Variants of an antibody Fv against a Sulfitobacter Lrp family regulator

The target was a DNA-binding Lrp family transcriptional regulator from Sulfitobacter.

Target sequence: MSTCVFIQIRCRPGTTYSVAEAIALREIHSELYSTSGDFDLMMKVYIPTDADVGVYINDNLLDIDGIERSLTTMTFKVF

Starting Fv, numbered sequentially along each chain: VH: QVQLVQSGAEVKKPGASVKVSCKAFGYKSNRYNIHWVRQAPGQGLEWVGWISYDDGKTNYAQKFQGRVTMTRDTSISTAYMELSRLRSDDTAVYYCARGPPFNAILFIWGQGTMVTVSS VL: DIQMTQSPSSVSASVGDRVTIACRASESLSYKLNWYQQRPGKAPQLLIYAASYLASGVPSRFSGSGSGTDFTLTINSLQPEDFATYYCQQYKSPPLTFGGGTKLEIK

Backbone model:
């Protein structure tokens, strides 16, 4: 079973496309979008229910060059 | 992890057609392209084209335009490449490879399908 | 079409050696250049993307450099598993094109 989370990513200026490339090659997302506002990318990710969400994100995402910060939003129910 | 598994080797006569399949396993998103790349025995790599797994749009190398058709069946996670009017210089290993929709970085490859065209 | 020229076409080297393989494009690619490794009888595998980024699981002894028209793959301290054929590939524009390959052989 998997938990759905949304991850917003802020990239260093000029790195958004290279960060998106790196994410795409890791195949961790079900959806990936460029966005406006305080963040540059939005990801939808299904994380295994037996995984620590913080560890999963750290191990699979945060070592990508160009990521300045991320914000994870947990979900609970699908309507 | 994503894997691409291709159909088995084919032996064809000149003038025939061949259809190679490429089934994807373990993916989380269908917003990727499947590229087809061939390699004649002892030779380098040659791009044939790509198909968008998501919407079925295609882009073929001019050399193959009119002889190649790429399709996909999303219900079974499978892409196809059909090459018609085969000739002996079409003998090659045909690979499928997965790439992001916004650039052609071929980061996951199938095992290849040997297509032999002989009279 | 963008032509890709690799040199040398083959190189003979020993385990532990440093090897450099060059790739030249007929027009500027900016950074849109990949490197692949192909072991005998196997499918190609991505090594480097966007000129200089290591693909997942690729040992740090591999590095890529260059931009524009001139690109280099460097292998530091060759290992037995590195004896293979290496291809560059541009992804600036279709048709996608590969270099002719560089075969790395044991001395």
């Amino acid at each position: 079973m998997s938990t759905c989370v949304f991850i917003q990513i802020r990239c260093r200026p000029g790195t958004t496309y290279s960060v998106a490339e790196a994410i795409a090659l890791r195949e961790i997302h079900s959806e990936l979008y460029s966005t406006s506002g305080d963040f540059d990318l939005m990801m939808k990710v299904y994380i295994p229910t037996d995984a620590d969400v913080g560890v999963y994100i750290n191990d699979n995402l945060l070592d990508i060059d160009g990521i300045e910060r991320s914000l994870t939003t947990m979900t609970f129910k699908v309507f | 992890q994503v894997q691409l598994v291709q159909s088995g080797a084919e032996v064809k006569k000149p003038g025939a057609s061949v259809k190679v399949s490429c089934k994807a396993f373990g993916y989380k998103s269908n917003r990727y392209n499947i590229h087809w790349v061939r390699q004649a025995p002892g030779q380098g790599l040659e791009w044939v084209g790509w198909i968008s797994y998501d919407d079925g749009k295609t882009n073929y190398a001019q050399k193959f335009q009119g002889r190649v058709t790429m399709t996909r069946d999303t219900s079974i996670s499978t892409a196809y490449m059909e090459l018609s009017r085969l000739r002996s210089d079409d003998t090659a290993v045909y690979y499928c490879a997965r790439g992001p929709p916004f650039n052609a970085i071929l980061f996951i490859w199938g095992q290849g399908t040997m297509v032999t065209v002989s009279s | 079409d963008i032509q890709m020229t690799q040199s040398p076409s083959s190189v003979s080297a020993s385990v532990g050696d440093r090897v450099t393989i060059a790739c030249r494009a007929s027009e500027s690619l900016s950074y849109k250049l990949n490197w692949y490794q192909q072991r005998p009888g196997k499918a190609p595998q991505l090594l480097i993307y966007a000129a200089s980024y290591l693909a997942s699981g690729v040992p740090s002894r591999f590095s890529g450099s260059g931009s524009g028209t001139d690109f280099t793959l460097t292998i530091n301290s060759l290992q037995p598993e590195d004896f293979a054929t290496y291809y560059c590939q541009q992804y600036k524009s279709p048709p996608l094109t590969f270099g002719g390959g560089t075969k790395l052989e044991i001395k």

All structures and effects on binding were computed by a model, and none was measured.

1. The first round paired VH I108D with VL Y49W. VH Ile108 in CDR-H3 only grazed target Glu27, while the framework residue VL Tyr49 lay against target Leu25. Predicted binding after the pair was far weaker, so the starting design remained the parent. The model could not place the variant reliably. An acid near Glu27 might have been repelled, or the larger indole might have crowded Leu25, but neither mutation was tested alone.

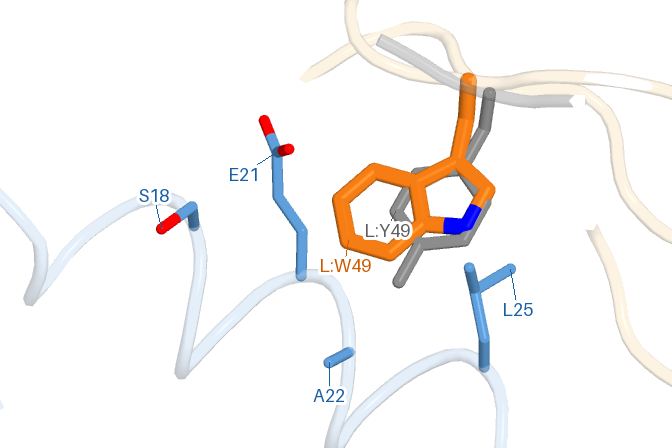
VL Y49W beside target Ser18, Glu21, Ala22 and Leu25, with the old side chain in gray, the new one in orange and target residues in blue. Here and below, any dashes link polar atoms that lie close in one sampled model; the text goes by what most predictions agree on, which may be fewer bonds.

2. VH S29Y/R98Y changed two loops. In CDR-H1, Ser29 touched target Ser30 and hydrogen-bonded to its backbone; in CDR-H3, Arg98 formed a salt bridge with target Glu27. For this binder, the pair was predicted to hinder binding severely and was dropped. No dependable complex emerged. Tyrosine cannot replace the positive charge of arginine, a plausible cost, although the added bulk at VH 29 may also have contributed.

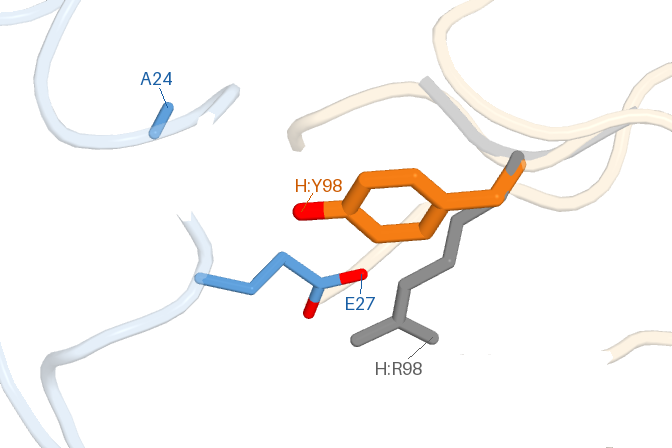
VH R98Y overlaid on the parent's pose, with target Ala24 and Glu27.

3. VH R98N changed only the arginine that lay along target Glu27 and paired with its charge. Relative to the parent, the mutation made the Fv a far poorer predicted binder, and Arg98 stayed. The variant's position on the target was uncertain. Asparagine is polar but short and neutral, which suggests that this site needed the reach of arginine, its charge, or both.

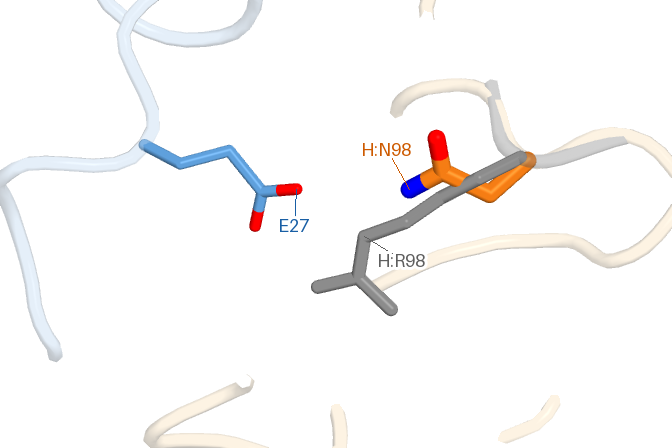
VH R98N overlaid on the parent's pose, with target Glu27.

4. VL Y91L replaced a CDR-L3 tyrosine that made only marginal contact with target Glu21. Modelled binding after the mutation was much weaker, and the tyrosine was retained. There was no trustworthy structure to inspect, and so faint an original contact does not explain the loss. The ring may have supported the neighbouring CDR-H3, or its hydroxyl may have suited the acidic Glu21 better than leucine could.

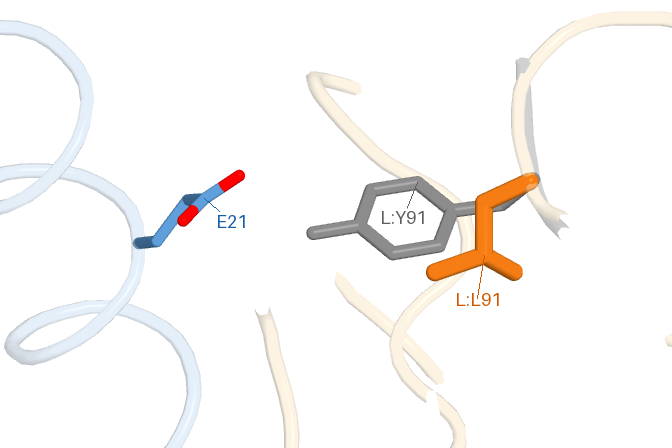
VL Y91L superimposed on the parent's pose, next to target Glu21.

5. VH Y32W enlarged a CDR-H1 residue that rested against target Ala24 and Glu27 and hydrogen-bonded to the Ala24 backbone. The mutation was computed to hinder binding greatly and was set aside. The model did not settle on a binding mode. Tryptophan stays aromatic but has a wider ring and no hydroxyl, so it probably fitted poorly where tyrosine had met the target helix.

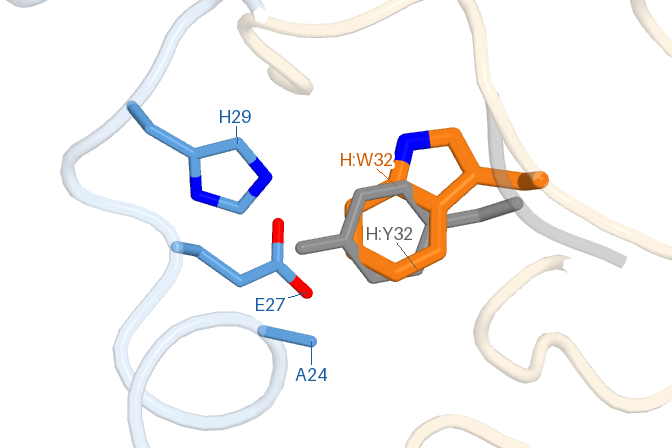
VH Y32W with target Ala24, Glu27 and His29.

6. VH I105V trimmed one carbon from a CDR-H3 isoleucine that contacted target Glu21 and Leu25. Compared with the parent, the variant was expected to be a much poorer binder, so Ile105 stayed. No reliable pose was obtained. Glu21 and Leu25 lie one helical turn apart, and the full length of isoleucine may have been needed to fill the space between them.

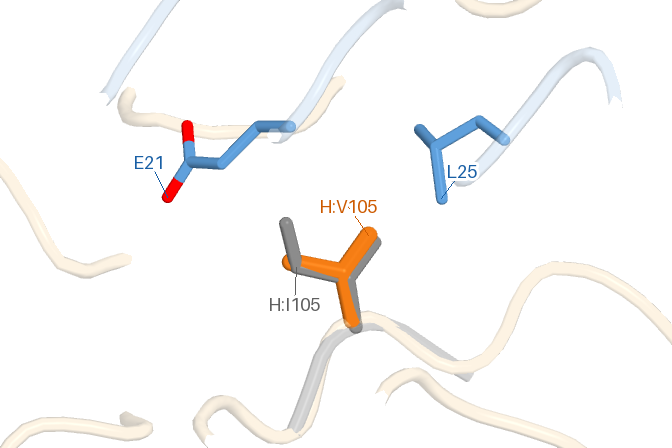
VH I105V superimposed on the parent's pose, with target Glu21 and Leu25.

7. VH S29P/F107Y replaced the serine bonded to the backbone of target Ser30 and a CDR-H3 phenylalanine lying against target Leu25 and Glu27. Predicted binding afterwards was about the same, and neither mutation was kept. VH Pro29 touched target Glu27 and His29, while VH Tyr107 preserved the ring's contacts and added a hydrogen bond to Glu27. VH Tyr27 also reached Glu27 and His29, bonding to the latter's backbone, but VH Val2 lost Glu27 and VH Tyr32 lost target Ala24. The gains and losses apparently cancelled.

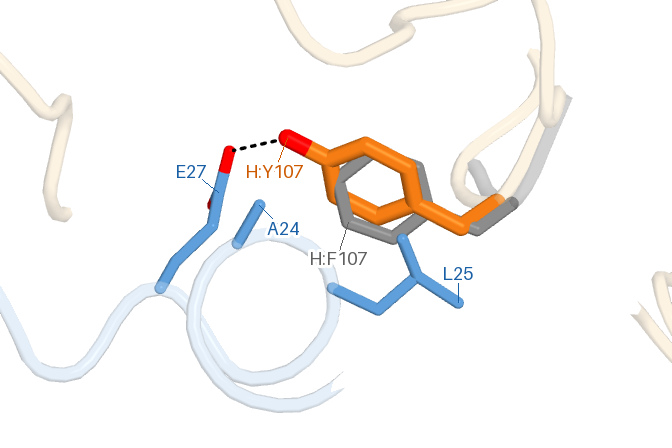
VH F107Y with target Ala24, Leu25 and Glu27.

8. VH S29N put an amide in place of the serine that held the backbone of target Ser30. In the model, this mutation was essentially binding-neutral, and the parent was unchanged. VH Asn29 still touched Ser30 but bonded to the backbone of target His29 instead. One backbone partner on this target loop seemed to serve about as well as the next.

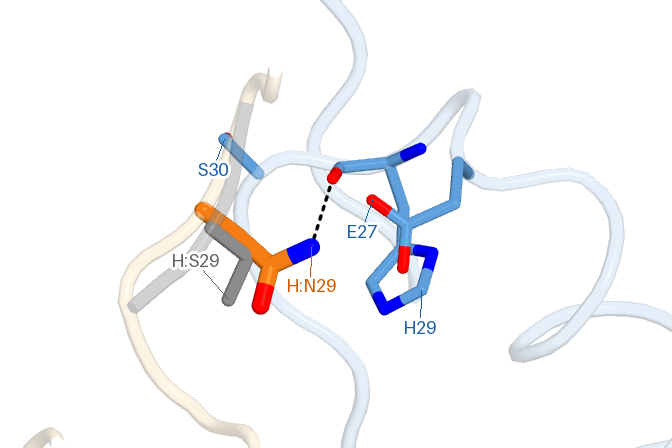
VH S29N beside target Glu27, His29 and Ser30.

9. VH N103T altered a CDR-H3 asparagine that touched target Glu21 and hydrogen-bonded to it. Relative to the parent, the mutation made the Fv a better predicted binder, and this variant became the new parent. VH Thr103 kept both interactions, so the contacts alone do not explain the gain. The shorter, branched side chain may have fitted more easily beside the glutamate.

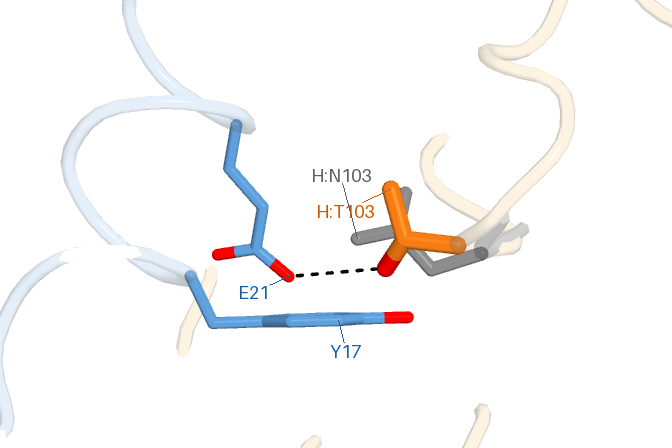
VH N103T with target Tyr17 and Glu21.

10. This round combined VH G99A in CDR-H3 with VL A55L in CDR-L2. Neither original residue had a consistent contact with the target. Computed binding after the pair was stronger, and both mutations joined VH N103T in the parent. VL Leu55 now reached target Leu25, whereas VH Ala99 still made no steady contact. Fuller burial of the hydrophobic Leu25 is a likely reason, but alanine could also have stiffened CDR-H3, and the two effects were not separated.

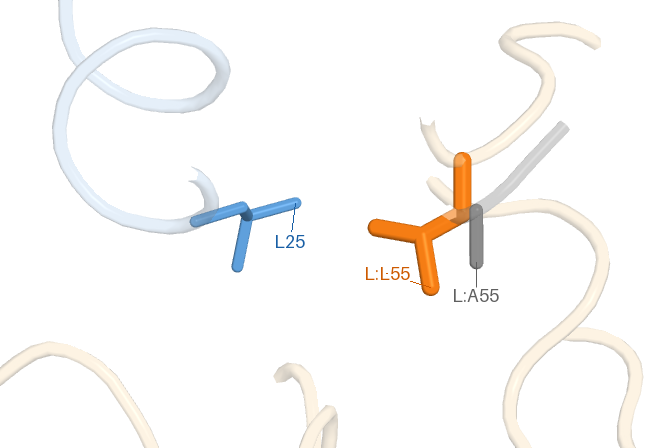
VL A55L beside target Leu25.

11. VH F102I removed a CDR-H3 ring that spread across target Tyr17, Ala20, Glu21 and Ala24; the residue's backbone also hydrogen-bonded to Tyr17. For this binder, the mutation was predicted to hinder binding, and it was not adopted. VH Ile102 touched only Tyr17 and no longer made the hydrogen bond. A branched aliphatic side chain apparently could not cover the helix face as a broad, flat ring had.

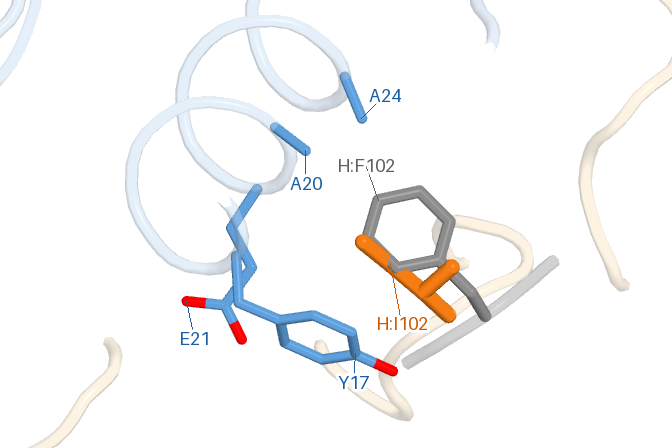
VH F102I with target Tyr17, Ala20, Glu21 and Ala24.

12. VH P100F replaced the CDR-H3 proline seated against target Ala24 and Leu25. The variant was modelled as a far poorer binder than the parent, and Pro100 stayed. No convincing arrangement of the complex was found. Phenylalanine may have been too large for this close approach to the helix, and it would also have removed the restraint that proline places on the loop.

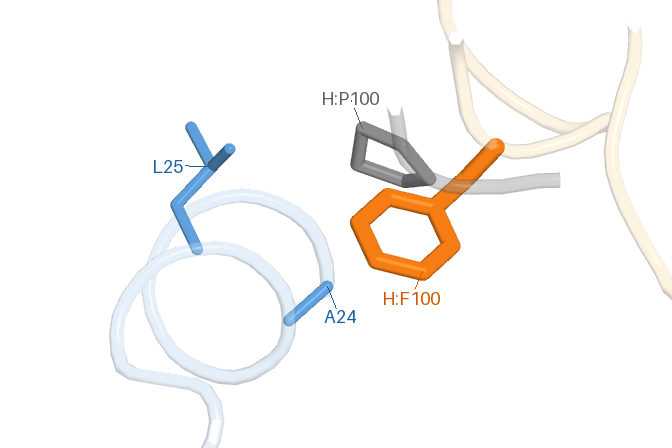
VH P100F beside target Ala24 and Leu25.

13. VH R31Y exchanged a CDR-H1 arginine that hydrogen-bonded to target Tyr33. Expected binding after the mutation was about the same, so the parent stood. VH Tyr31 lacked that bond and merely brushed target Ser30 and Glu31. The arginine's hydrogen bond therefore seemed to contribute little, as is common for polar contacts at the edge of an interface, where water competes.

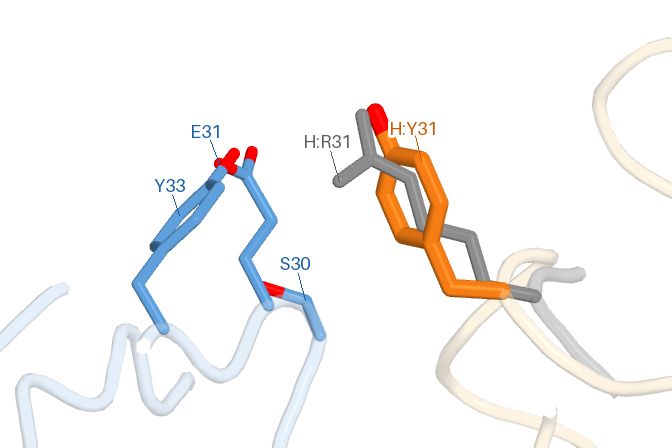
VH R31Y with target Ser30, Glu31 and Tyr33.

14. VH Y32R placed a positive charge where tyrosine touched target Ala24 and Glu27 and bonded to the Ala24 backbone. The mutation was computed to hinder binding sharply and was discarded. VH Arg32 found no lasting partner, despite the nearby acid. VH Ser29 also lost its hold on target Ser30, although VL Tyr91 gained a hydrogen bond to target Glu21. Together with round 5, this suggested that the particular shape of tyrosine helped to seat CDR-H1.

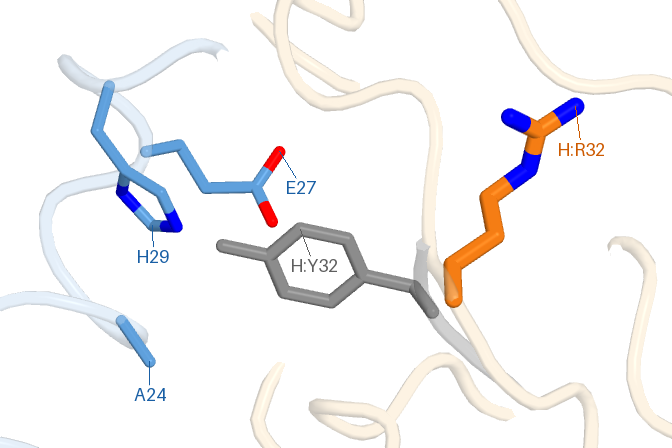
VH Y32R with target Ala24, Glu27 and His29.

15. VH T103H/F107W enlarged two CDR-H3 residues, the threonine bonded to target Glu21 and the phenylalanine against target Leu25 and Glu27. Relative to the parent, the pair gave a much poorer predicted binder and was not kept. Both new residues preserved the old contacts, and VH Trp107 added a hydrogen bond to Glu27. However, VH Tyr32 lost its packing against target Ala24, and VH Phe102 lost both its Glu21 contact and its backbone bond to target Tyr17. Extra bulk at either site may have displaced these neighbours.

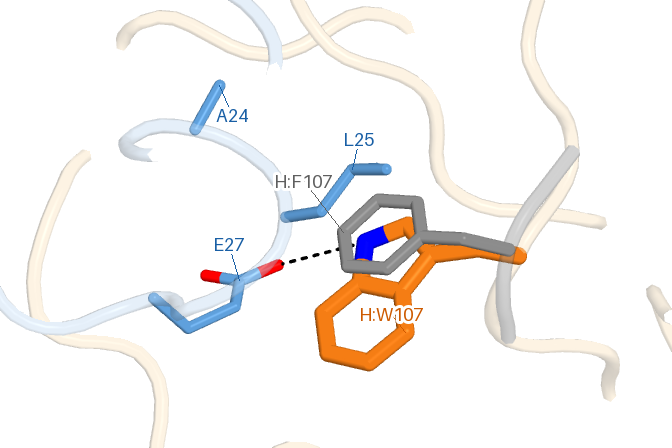
VH F107W with target Ala24, Leu25 and Glu27.

16. VH T103A cut back the threonine that touched target Glu21 and hydrogen-bonded to it. Modelled binding after the mutation was about the same, and Thr103 remained in the parent. VH Ala103 still contacted Glu21, while VL Tyr91 now supplied a hydrogen bond to it. Since alanine matched threonine, which had outperformed asparagine, compactness probably mattered more here than the bond itself, though compensation by Tyr91 was also possible.

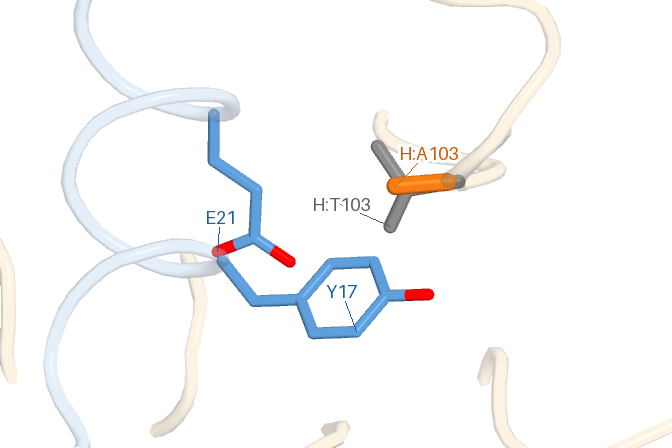
VH T103A with target Tyr17 and Glu21.

17. VH F107H put a smaller, more polar ring where phenylalanine met target Leu25 and Glu27. For this binder, the mutation was predicted to help binding, and it was carried into the parent. VH His107 kept only the Leu25 contact. VH Ser29 gained a contact with target His29, while VH Tyr32 lost its interactions with target Ala24 and Glu27. These changes do not readily explain the gain; the smaller ring may have let the Fv settle differently.

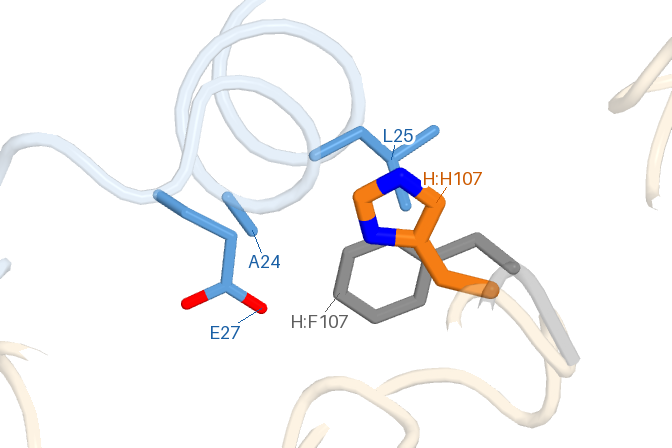
VH F107H with target Ala24, Leu25 and Glu27.

18. VL S56L replaced a CDR-L2 serine that just reached target Arg26. The mutation left the Fv a roughly equivalent predicted binder and was not taken up. VL Leu56 did lie against Arg26, but contact with a flexible and probably exposed arginine may have buried too little hydrophobic surface to matter.

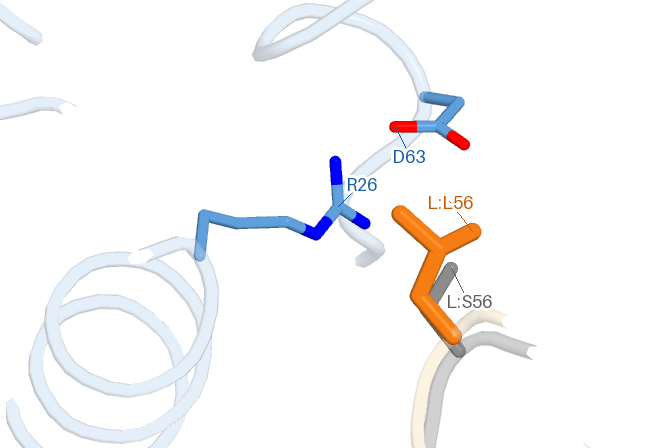
VL S56L with target Arg26 and Asp63.

The best design overall was the variant from round 17, carrying VH G99A/N103T/F107H and VL A55L. It was predicted to bind far better than the starting design, and its interface was modelled with confidence.

Final design: VH: QVQLVQSGAEVKKPGASVKVSCKAFGYKSNRYNIHWVRQAPGQGLEWVGWISYDDGKTNYAQKFQGRVTMTRDTSISTAYMELSRLRSDDTAVYYCARAPPFTAILHIWGQGTMVTVSS VL: DIQMTQSPSSVSASVGDRVTIACRASESLSYKLNWYQQRPGKAPQLLIYAASYLLSGVPSRFSGSGSGTDFTLTINSLQPEDFATYYCQQYKSPPLTFGGGTKLEIK

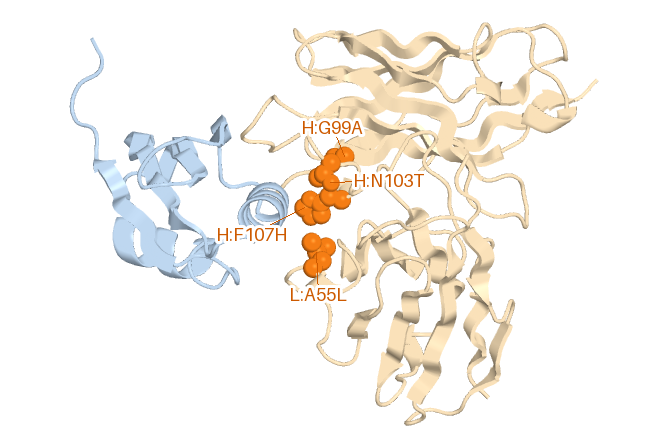
The whole final complex, with the target in pale blue, the binder in pale orange and side chains that differ from the start as orange spheres.

The predictions favored a binder that covered the target's helix face around Glu21, Ala24 and Leu25 and continued onto the loop from Glu27 to Ser30. Target Leu25 was the hydrophobic centre, surrounded by VH Pro100, Ile105 and His107 and by VL Tyr49 and Leu55. Along the helix, the model preferred proline at VH 100, an aromatic ring at VH 102 and isoleucine over valine at VH 105. Leucine at VL 55 was favored together with alanine at VH 99.

The two target acids called for different partners. Glu27 was best served by the long, positive VH Arg98. Glu21 suited a compact residue at VH 103, threonine or alanine, alongside tyrosine at VL 91. Histidine was the preferred ring at VH 107. Tyrosine remained the safest choice at VH 32, although its direct contacts had gone in the final model. VH 29, VH 31 and VL 56 accepted some substitutions with no clear predicted benefit.

The predictions argued against removing the charge at VH 98, replacing the rings at VH 102 or VL 91 with aliphatic side chains, and putting tryptophan or arginine at VH 32. They also disfavored added bulk at VH 100, or at VH 103 and 107 together, and the pairing of VH Asp108 with VL Trp49. Close fit against the helix appeared to count for more than extra hydrogen bonds.